Student: How does a binder grip a site where greasy side chains lie across strands, loops and a helix, with charged groups right beside them? It has to cover the former without stranding the latter. The target here is a PqqD family protein from Nitrobacteraceae, and the binder is a nanobody.

Target: MQYYTTEVPKIISKEFDDEVVLANYDSGLYYSLADSGAKVWLALRAGASDQSIITAFAGKFPAAADVEASVRAFIAHLVREGLIVPADSGDQNAGPSLDLLHEFQAPVLDRFDDLKELLLLDPVHDVDEAGWPVKADDVR

Starting nanobody: EVQLVESGGGLVQAGGSLRLSCAASGSTSKILETGWYRQAPGKQRVVVASILLEIPPMYSNSVKGRFTISRDNAKNTVYLQMNSLKPEDTAVYYCWLRKVRGGPYWGQGTQVTVSS

Folding the sequences together gives this model.
Amino acid sequence: MQYYTTEVPKIISKEFDDEVVLANYDSGLYYSLADSGAKVWLALRAGASDQSIITAFAGKFPAAADVEASVRAFIAHLVREGLIVPADSGDQNAGPSLDLLHEFQAPVLDRFDDLKELLLLDPVHDVDEAGWPVKADDVR
Amino acid sequence: EVQLVESGGGLVQAGGSLRLSCAASGSTSKILETGWYRQAPGKQRVVVASILLEIPPMYSNSVKGRFTISRDNAKNTVYLQMNSLKPEDTAVYYCWLRKVRGGPYWGQGTQVTVSS
């Protein structure tokens, strides 16, 4: 049983109606989480353990294959991207909100670097040393 | 599929104030970043102020303390309040918006001219 924290420096999140968007504003990478992936993320942010998340999904979708393996792989992916970090404690009462999920689909972390990377890596302006692309057409 | 329309530009004396507005229409959900750029004659387009997701607004050093960016989500409108204007603020000001999936989108620009 492992807890995680989502309070990682330079990582920000926003919950939209049908997805969660994460951004690392040091790297300029951003990510999208939908369906089961969004539910896993929100549960982790609320302090849930990996095991309590797996148990909740397995309870709601008893016929689904590979629930534990796919949730553990997704959490490992979040760790590899630096979006969460292991924590010593959490909230034993926390768990995912699964009321609106119709089926279990393996959670997926979509990663995007095509717009923000260009803006963050080209410090050609006199602003806060963050820099912006000089060619607006290149950002489209 | 997103249209941006700037307004509020014009001619103003040094020390004066202007408020720019940028109304967004079309498919305006899931905004990742929005803000203002400006382009002075013969120069590159440079950032003035921006809002990325939920973090506090960012400003260029040349406008900090004088300009304030704000956002009204109910009206899909972004504002730039420009105070203590200087002749070097003279430029075409462009509104800019990027969605999580889509963009960037640019307005046509609004001229700001600060006379000495």
């Amino acid at each position: 049983m492992q807890y995680y924290t989502t309070e990682v420096p330079k990582i920000i999140s926003k919950e939209f109606d049908d997805e969660v968007v994460l951004a690392n504003y040091d790297s300029g990478l951003y990510y999208s989480l939908a369906d089961s992936g969004a539910k896993v993320w929100l549960a982790l942010r609320a302090g849930a353990s990996d095991q309590s998340i797996i148990t909740a999904f397995a309870g709601k979708f008893p016929a689904a294959a590979d629930v534990e393996a796919s949730v553990r792989a997704f959490i490992a992916h979040l760790v590899r991207e630096g979006l969460i970090v292991p924590a010593d404690s959490g909230d034993q009462n926390a768990g995912p909100s699964l009321d609106l999920l119709h089926e279990f689909q393996a959670p997926v972390l979509d990663r995007f670097d095509d717009l923000k990377e260009l803006l963050l890596l080209d410090p050609v302006h006199d602003v806060d040393e963050a820099g912006w692309p000089v060619k607006a057409d290149d950002v489209r | 599929e997103v249209q941006l329309v700037e307004s509020g530009g014009g001619l103003v004396q040094a020390g004066g104030s202007l408020r720019l507005s940028c109304a967004a229409s079309g498919s305006t959900s899931k905004i990742l970043e929005t803000g203002w750029y400006r382009q002075a004659p013969g120069k590159q387009r440079v950032v003035v102020a921006s809002i990325l997701l939920e973090i506090p607004p960012m400003y260029s050093n040349s406008v900090k303390g004088r300009f304030t960016i704000s956002r009204d989500n109910a009206k899909n409108t972004v504002y730039l309040q420009m105070n203590s204007l200087k002749p070097e603020d003279t430029a075409v000001y462009y509104c800019w918006l990027r969605k999580v999936r889509g963009g960037p989108y640019w307005g046509q620009g609004t001229q700001v001219t600060v006379s000495s």

Tutor: Bear in mind that every structure and outcome here is a computed estimate, not a measurement. Substitutions are all in the nanobody, and numbering is sequential along each chain rather than by an antibody scheme.

Student: In CDR3, Val100 rests against the target's Phe16 and Val21. What does V100F do?

Tutor: It is predicted to weaken binding. The mutant has no reliable pose, so I can only infer that the ring is too bulky there.

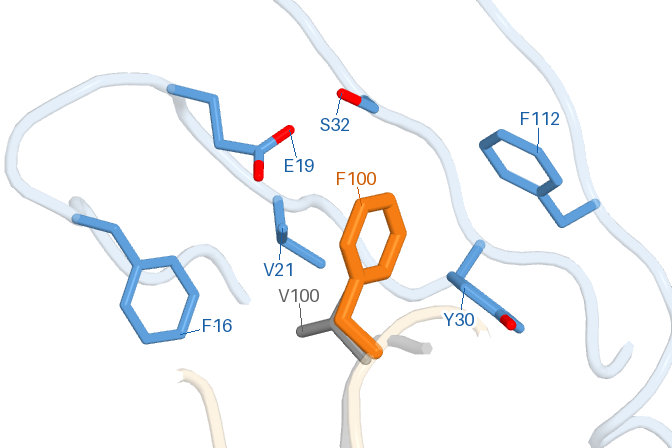
V100F near target Phe16, Val21 and Tyr30, with the old side chain gray, the new one orange and target residues blue. Each close-up shows one of several predicted models, with close polar atoms joined by dashes; some don't hold up in repeat predictions, and the text doesn't count them.

Student: And V100L, facing the same pair?

Tutor: Computed binding hardly moves. In a shifted pose, leucine keeps target Val21 but loses Phe16, so its extra length apparently buys nothing. Valine stays.

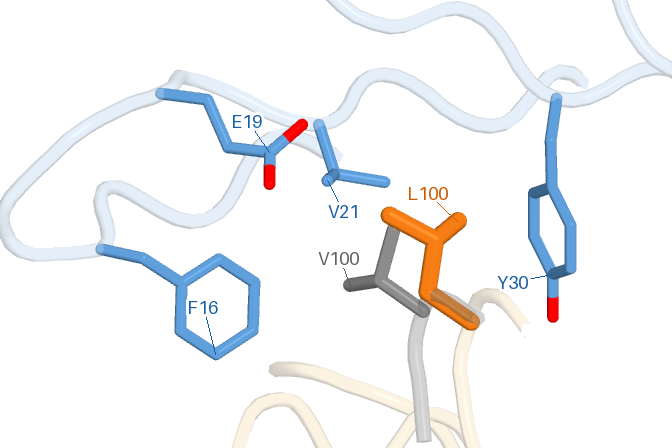
V100L beside target Phe16 and Val21.

Student: Tyr105 in CDR3 has no lasting contact with the target. How does Y105F fare?

Tutor: It ranks about level and is not kept. The pose moves, but phenylalanine finds no partner either, suggesting that the hydroxyl matters little.

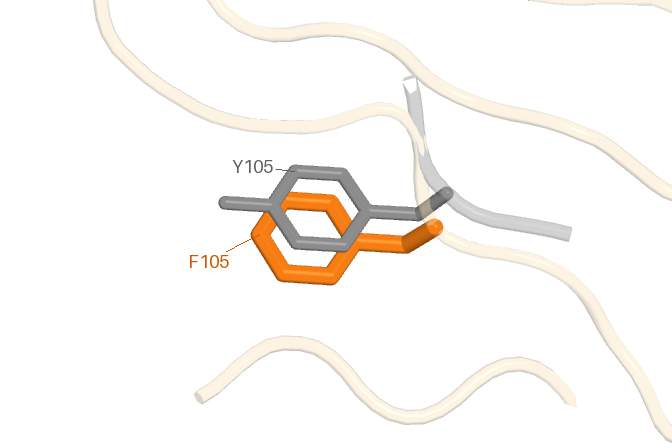
Y105F, with no target residue close enough to draw.

Student: Lys30 in CDR1 lies on target Phe16 and forms salt bridges with Asp18 and Glu19. What about K30R?

Tutor: Predicted binding is much the same, so lysine remains. Arginine holds target Phe16 and Glu19 but drops Asp18. The shifted nanobody gains contacts with target Phe112, Leu115 and Leu118 while its Val100 leaves Phe16, so gains and losses may cancel.

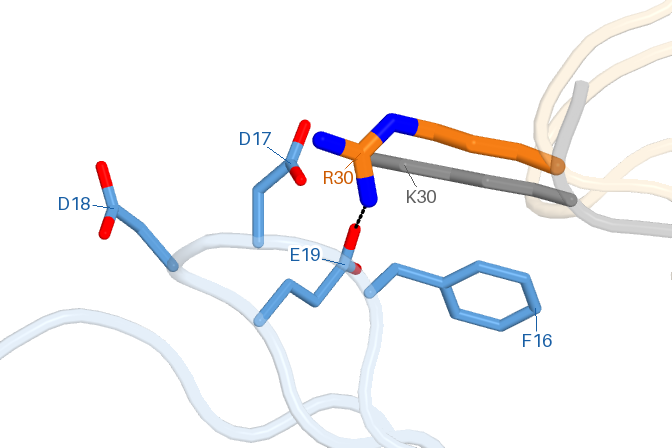
K30R with target Phe16, Asp18 and Glu19.

Student: Arg98 in CDR3 leans on target Leu115 and Leu119. What happens with R98A?

Tutor: The mutant is a far better predicted binder and becomes the working design. Alanine keeps target Leu115, and the nanobody resettles. Its Leu52 reaches target Tyr25, while its Arg101 exchanges a hydrogen bond to target Ser32 for a backbone one to Tyr30 and contact with Phe112. Removing a long, charged side chain from among leucines may let the surrounding surfaces fit better.

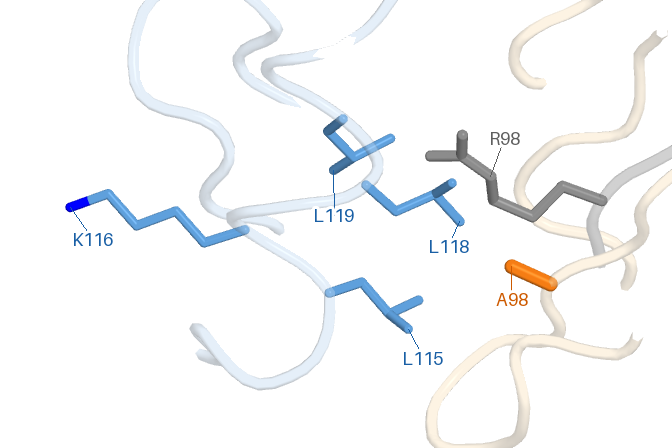
R98A among target Leu115, Lys116, Leu118 and Leu119.

Student: Ser50 in CDR2 only grazes target Pro123. Does S50G matter?

Tutor: The rank is essentially unchanged, and serine stays. The pose shifts and glycine makes no steady contact, so that light touch probably contributes little.

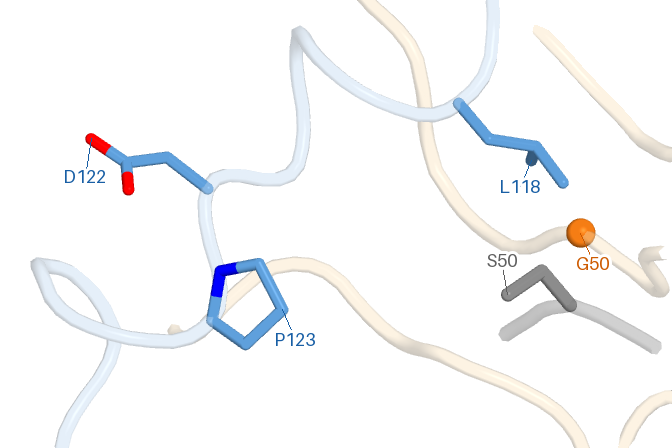
S50G near target Leu118, Asp122 and Pro123.

Student: Leu32 in CDR1 sits against target Tyr30 and Leu119. What does L32S do?

Tutor: Computed binding goes down sharply. Serine keeps only target Tyr30. As the pose moves, nanobody Met58 meets target Pro123, and nanobody Arg101 trades its backbone bond to target Tyr30 back for the bond to target Ser32. A small polar group probably covers this hydrophobic patch poorly.

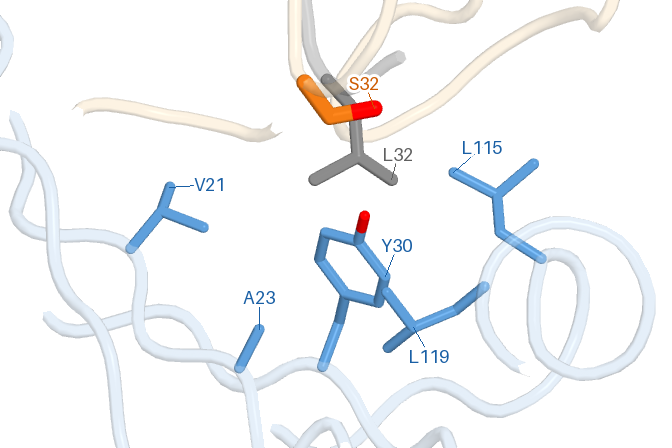
L32S with target Tyr30, Leu115 and Leu119.

Student: And L32I, replacing the same leucine?

Tutor: That ranks alongside the working design, which keeps leucine. Isoleucine, in an adjusted pose, touches target Tyr30 and Leu115, apparently swapping one greasy partner for another.

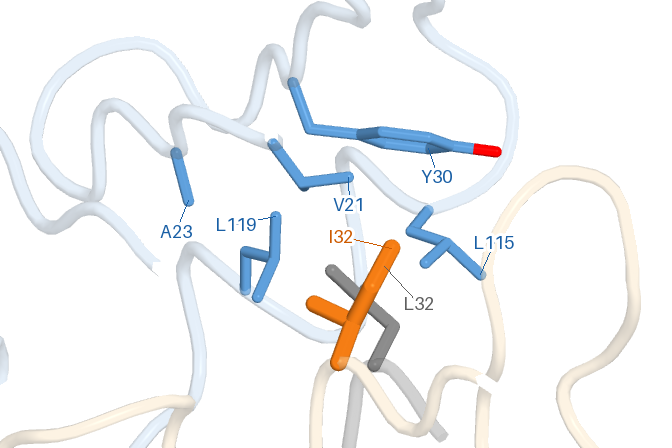
L32I with target Tyr30, Leu115 and Leu119.

Student: Pro104 in CDR3 presses on target Leu118. What about P104A?

Tutor: It is predicted to stabilize the complex, and joins R98A in the working design. Alanine only brushes target Leu115 and Leu118, while nanobody Leu53 gains target Val21. Losing the rigid ring may let the loop relax, though the local contacts alone do not explain the gain.

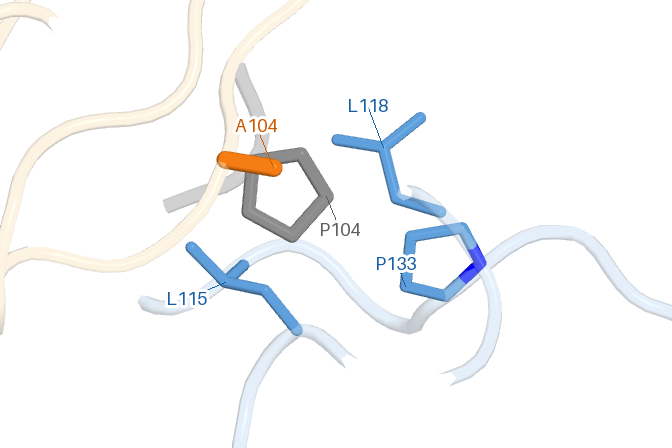
P104A near target Leu115, Leu118 and Pro133, with the old binder laid onto the new pose.

Student: Back at nanobody Leu32, against target Tyr30 and Leu119, how does L32P do?

Tutor: It is predicted to destabilize the complex greatly. Proline merely skims target Phe16 and Val21. The shifted pose adds polar contacts with target Asp110 and Asp114, but its losses include nanobody Arg101's backbone bond to target Tyr30. Proline likely lacks leucine's reach and may distort the loop.

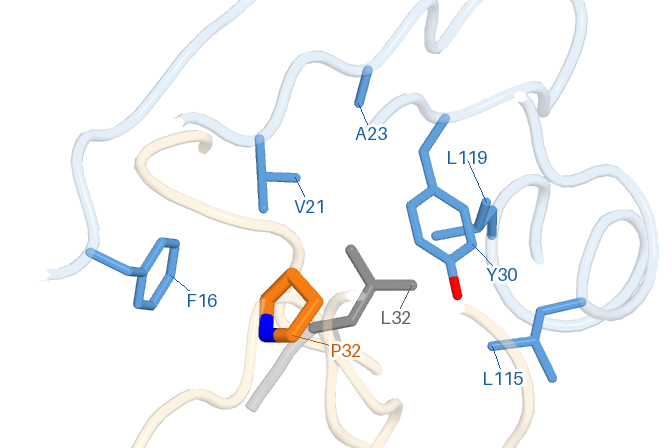
L32P with target Phe16, Val21, Tyr30 and Leu119.

Student: Gly103 in CDR3 lightly touches target Asp114 and Leu115. What comes of G103V?

Tutor: A poorer predicted binder. Valine reaches target Ala136 and Val139, and nanobody Trp106 gains target Pro133, so added contacts are no guarantee. Perhaps the loop needs a backbone shape that glycine adopts more easily.

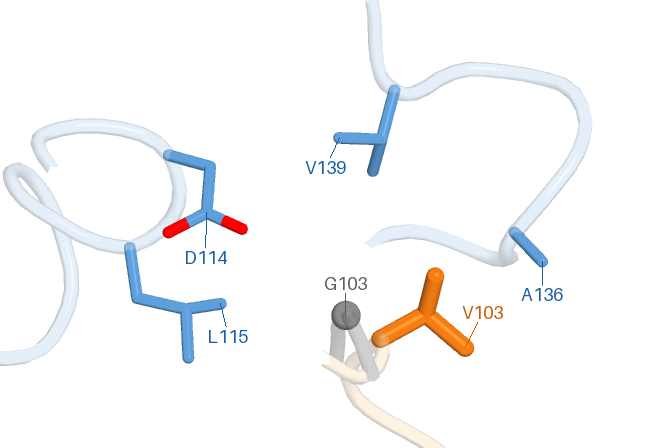
G103V with target Asp114, Leu115, Ala136 and Val139.

Student: Lys99 in CDR3 has only glancing contact with target Tyr30 and Leu115. And K99M?

Tutor: Computed binding holds steady, so lysine stays. Methionine is just as peripheral, although the pose shifts and nanobody Leu32 picks up target Leu115. The charge seems unimportant here.

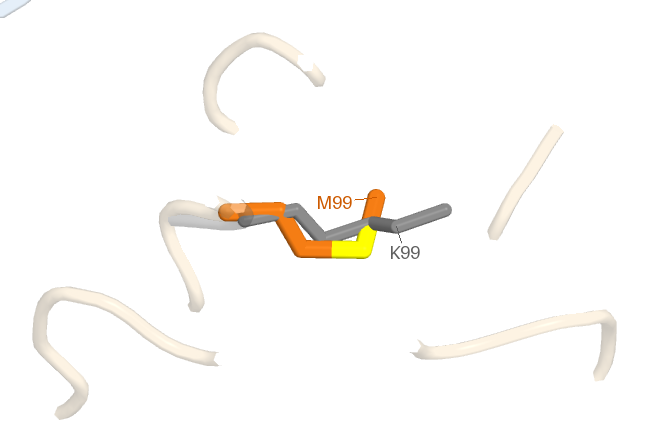
K99M, with the old binder laid onto the new pose and no target residue near enough to draw.

Student: With Ala104 in place, nanobody Leu32 still meets target Tyr30 and Leu119. What does L32I do in this setting?

Tutor: Again it ranks about equal and is not adopted. Isoleucine contacts target Tyr30 and Leu115, while nanobody Leu53 loses target Val21. Either large aliphatic side chain seems to serve.

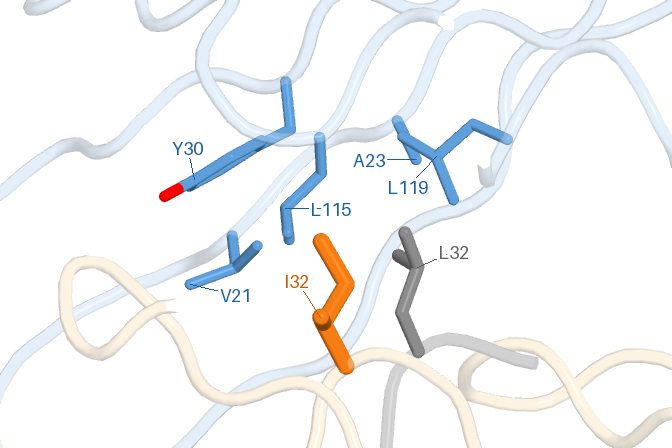
L32I beside target Val21, Tyr30, Leu115 and Leu119.

Student: Nanobody Ala104 just brushes target Leu115 and Leu118. What about A104S?

Tutor: It ranks lower, so alanine remains. The pose changes and serine settles against target Leu118, where a hydroxyl may be poorly accommodated. Proline also presses there and also trails alanine, hinting that a light, nonpolar touch suits this spot.

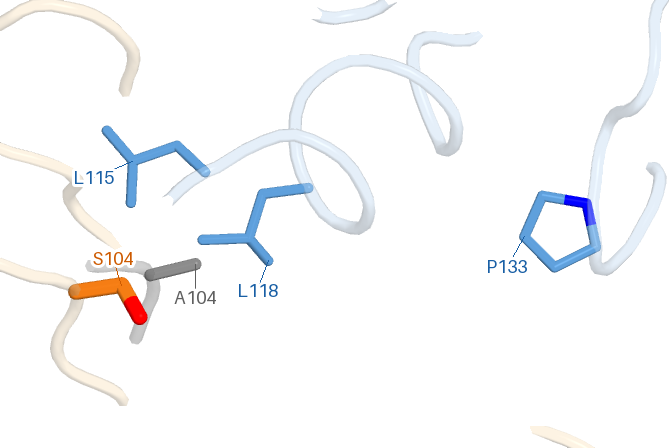
A104S near target Leu115, Leu118 and Pro133.

Student: Pro56 in CDR2 has no consistent target partner. How does P56L turn out?

Tutor: It is predicted to strengthen binding and enters the working design. Leucine lies against target Ile12 and Tyr25. In the new pose, nanobody Leu32, Ile55 and Met58 gain target Leu115, Lys14 and Tyr25 respectively, while nanobody Val47, Glu54 and Ala98 lose some packing. Covering more hydrophobic surface is the likely benefit.

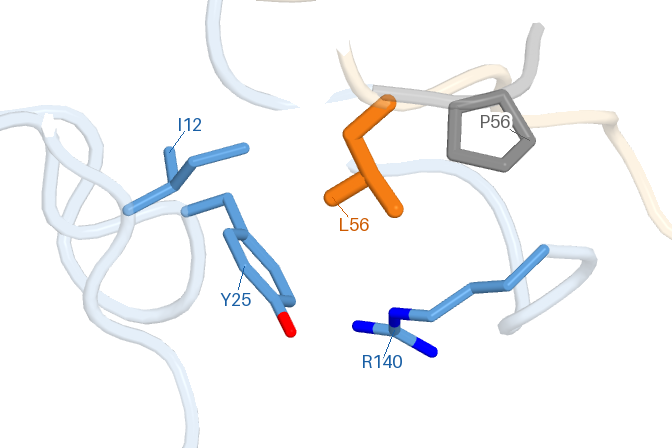
P56L with target Ile12, Tyr25 and Arg140.

Student: Tyr59, also in CDR2, makes no stable contact. What does Y59W change?

Tutor: Little in predicted binding, so tyrosine stays. Tryptophan touches target Asp122 and Val124, with a backbone-to-backbone hydrogen bond to the former. The accompanying shift costs nanobody Glu33 its packing against target Leu119, possibly offsetting that.

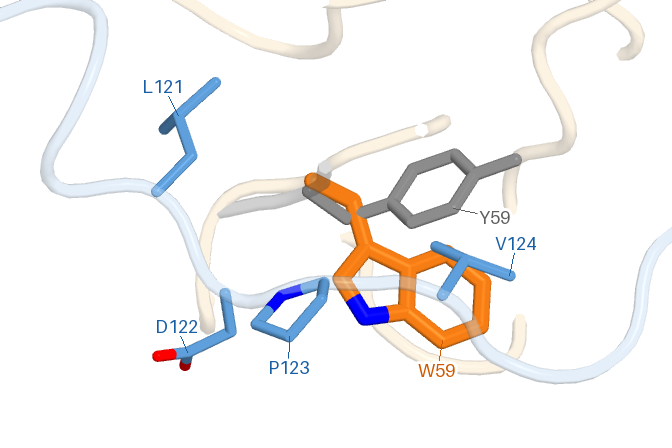
Y59W near target Asp122 and Val124, with the old binder laid onto the new pose.

Student: Nanobody Ala98 now scarcely reaches target Leu115 and Leu118. What if A98R restores the arginine?

Tutor: The mutant ranks about the same, and alanine is retained. In a shifted pose, arginine now forms a salt bridge with target Asp114 and hydrogen bonds to its backbone, while some packing on target Leu119 and Ile12 is lost. Its charge has a partner this time, which may be why the earlier penalty does not return.

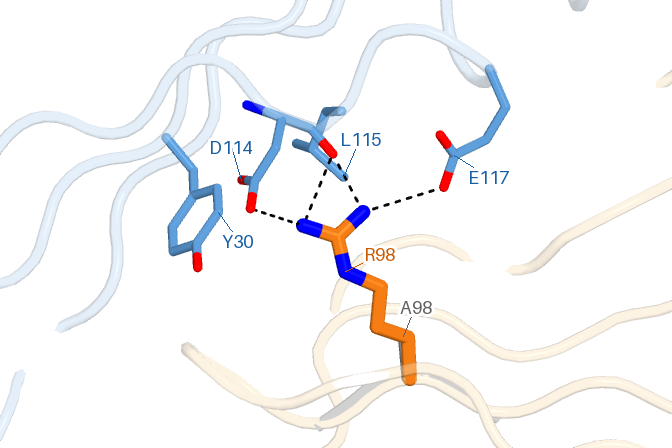
A98R near target Asp114 and Leu115, with the old binder laid onto the new pose.

Student: Arg101 in CDR3 pairs with target Glu19, makes a backbone hydrogen bond to Tyr30 and rests on Phe112. And R101K?

Tutor: It is a comparable predicted binder, so arginine stays. Despite a pose shift, lysine preserves those interactions and adds a hydrogen bond to target Ser32. Either long, positive side chain appears to fit.

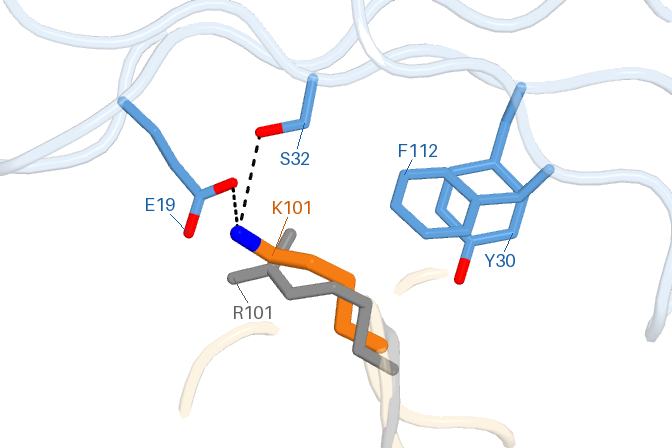
R101K with target Glu19, Tyr30, Ser32 and Phe112.

Student: Which design ranks highest overall?

Tutor: P56L+R98A+P104A, a far better predicted binder than the start, with a confidently modelled interface.

Final nanobody: EVQLVESGGGLVQAGGSLRLSCAASGSTSKILETGWYRQAPGKQRVVVASILLEILPMYSNSVKGRFTISRDNAKNTVYLQMNSLKPEDTAVYYCWLAKVRGGAYWGQGTQVTVSS

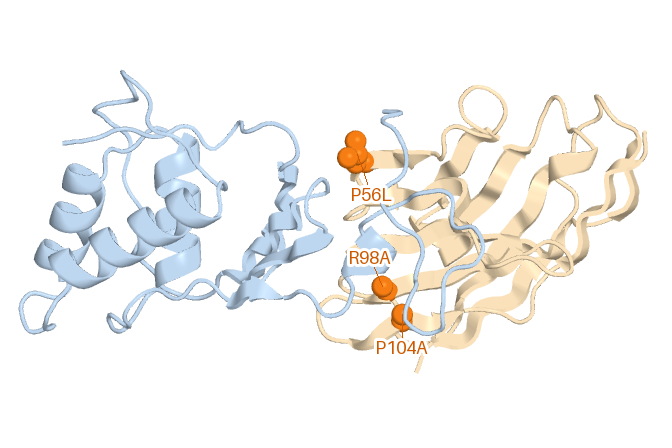
The whole final complex, with the target pale blue, the binder pale orange and side chains that differ from the start as orange spheres.

Student: So what does this target want from a binder?

Tutor: The predictions favor broad hydrophobic cover with paired charges beside it. Nanobody position 32 wants leucine or isoleucine against target Tyr30 and the nearby leucines. In CDR2, Leu52, Leu53, Ile55, Leu56 and Met58 cover the surface around target Ile12, Val21 and Tyr25, though only position 56 is tested directly. Position 100 suits valine or leucine on target Val21, and framework Tyr37 and Trp106 meet target Trp132.

For charge, lysine or arginine serves at nanobody positions 30 and 101, facing target Glu19, while nanobody Glu54 pairs with target Lys14. Near target Leu115 and Leu118, the predictions favor a compact CDR3, with Ala98, Gly103 and Ala104.

They disfavor serine or proline at 32 and 104, phenylalanine at 100, valine at 103, and arginine at 98 when it lies among leucines without an acidic partner. A new contact seems to help only when the rest of the interface can accommodate it.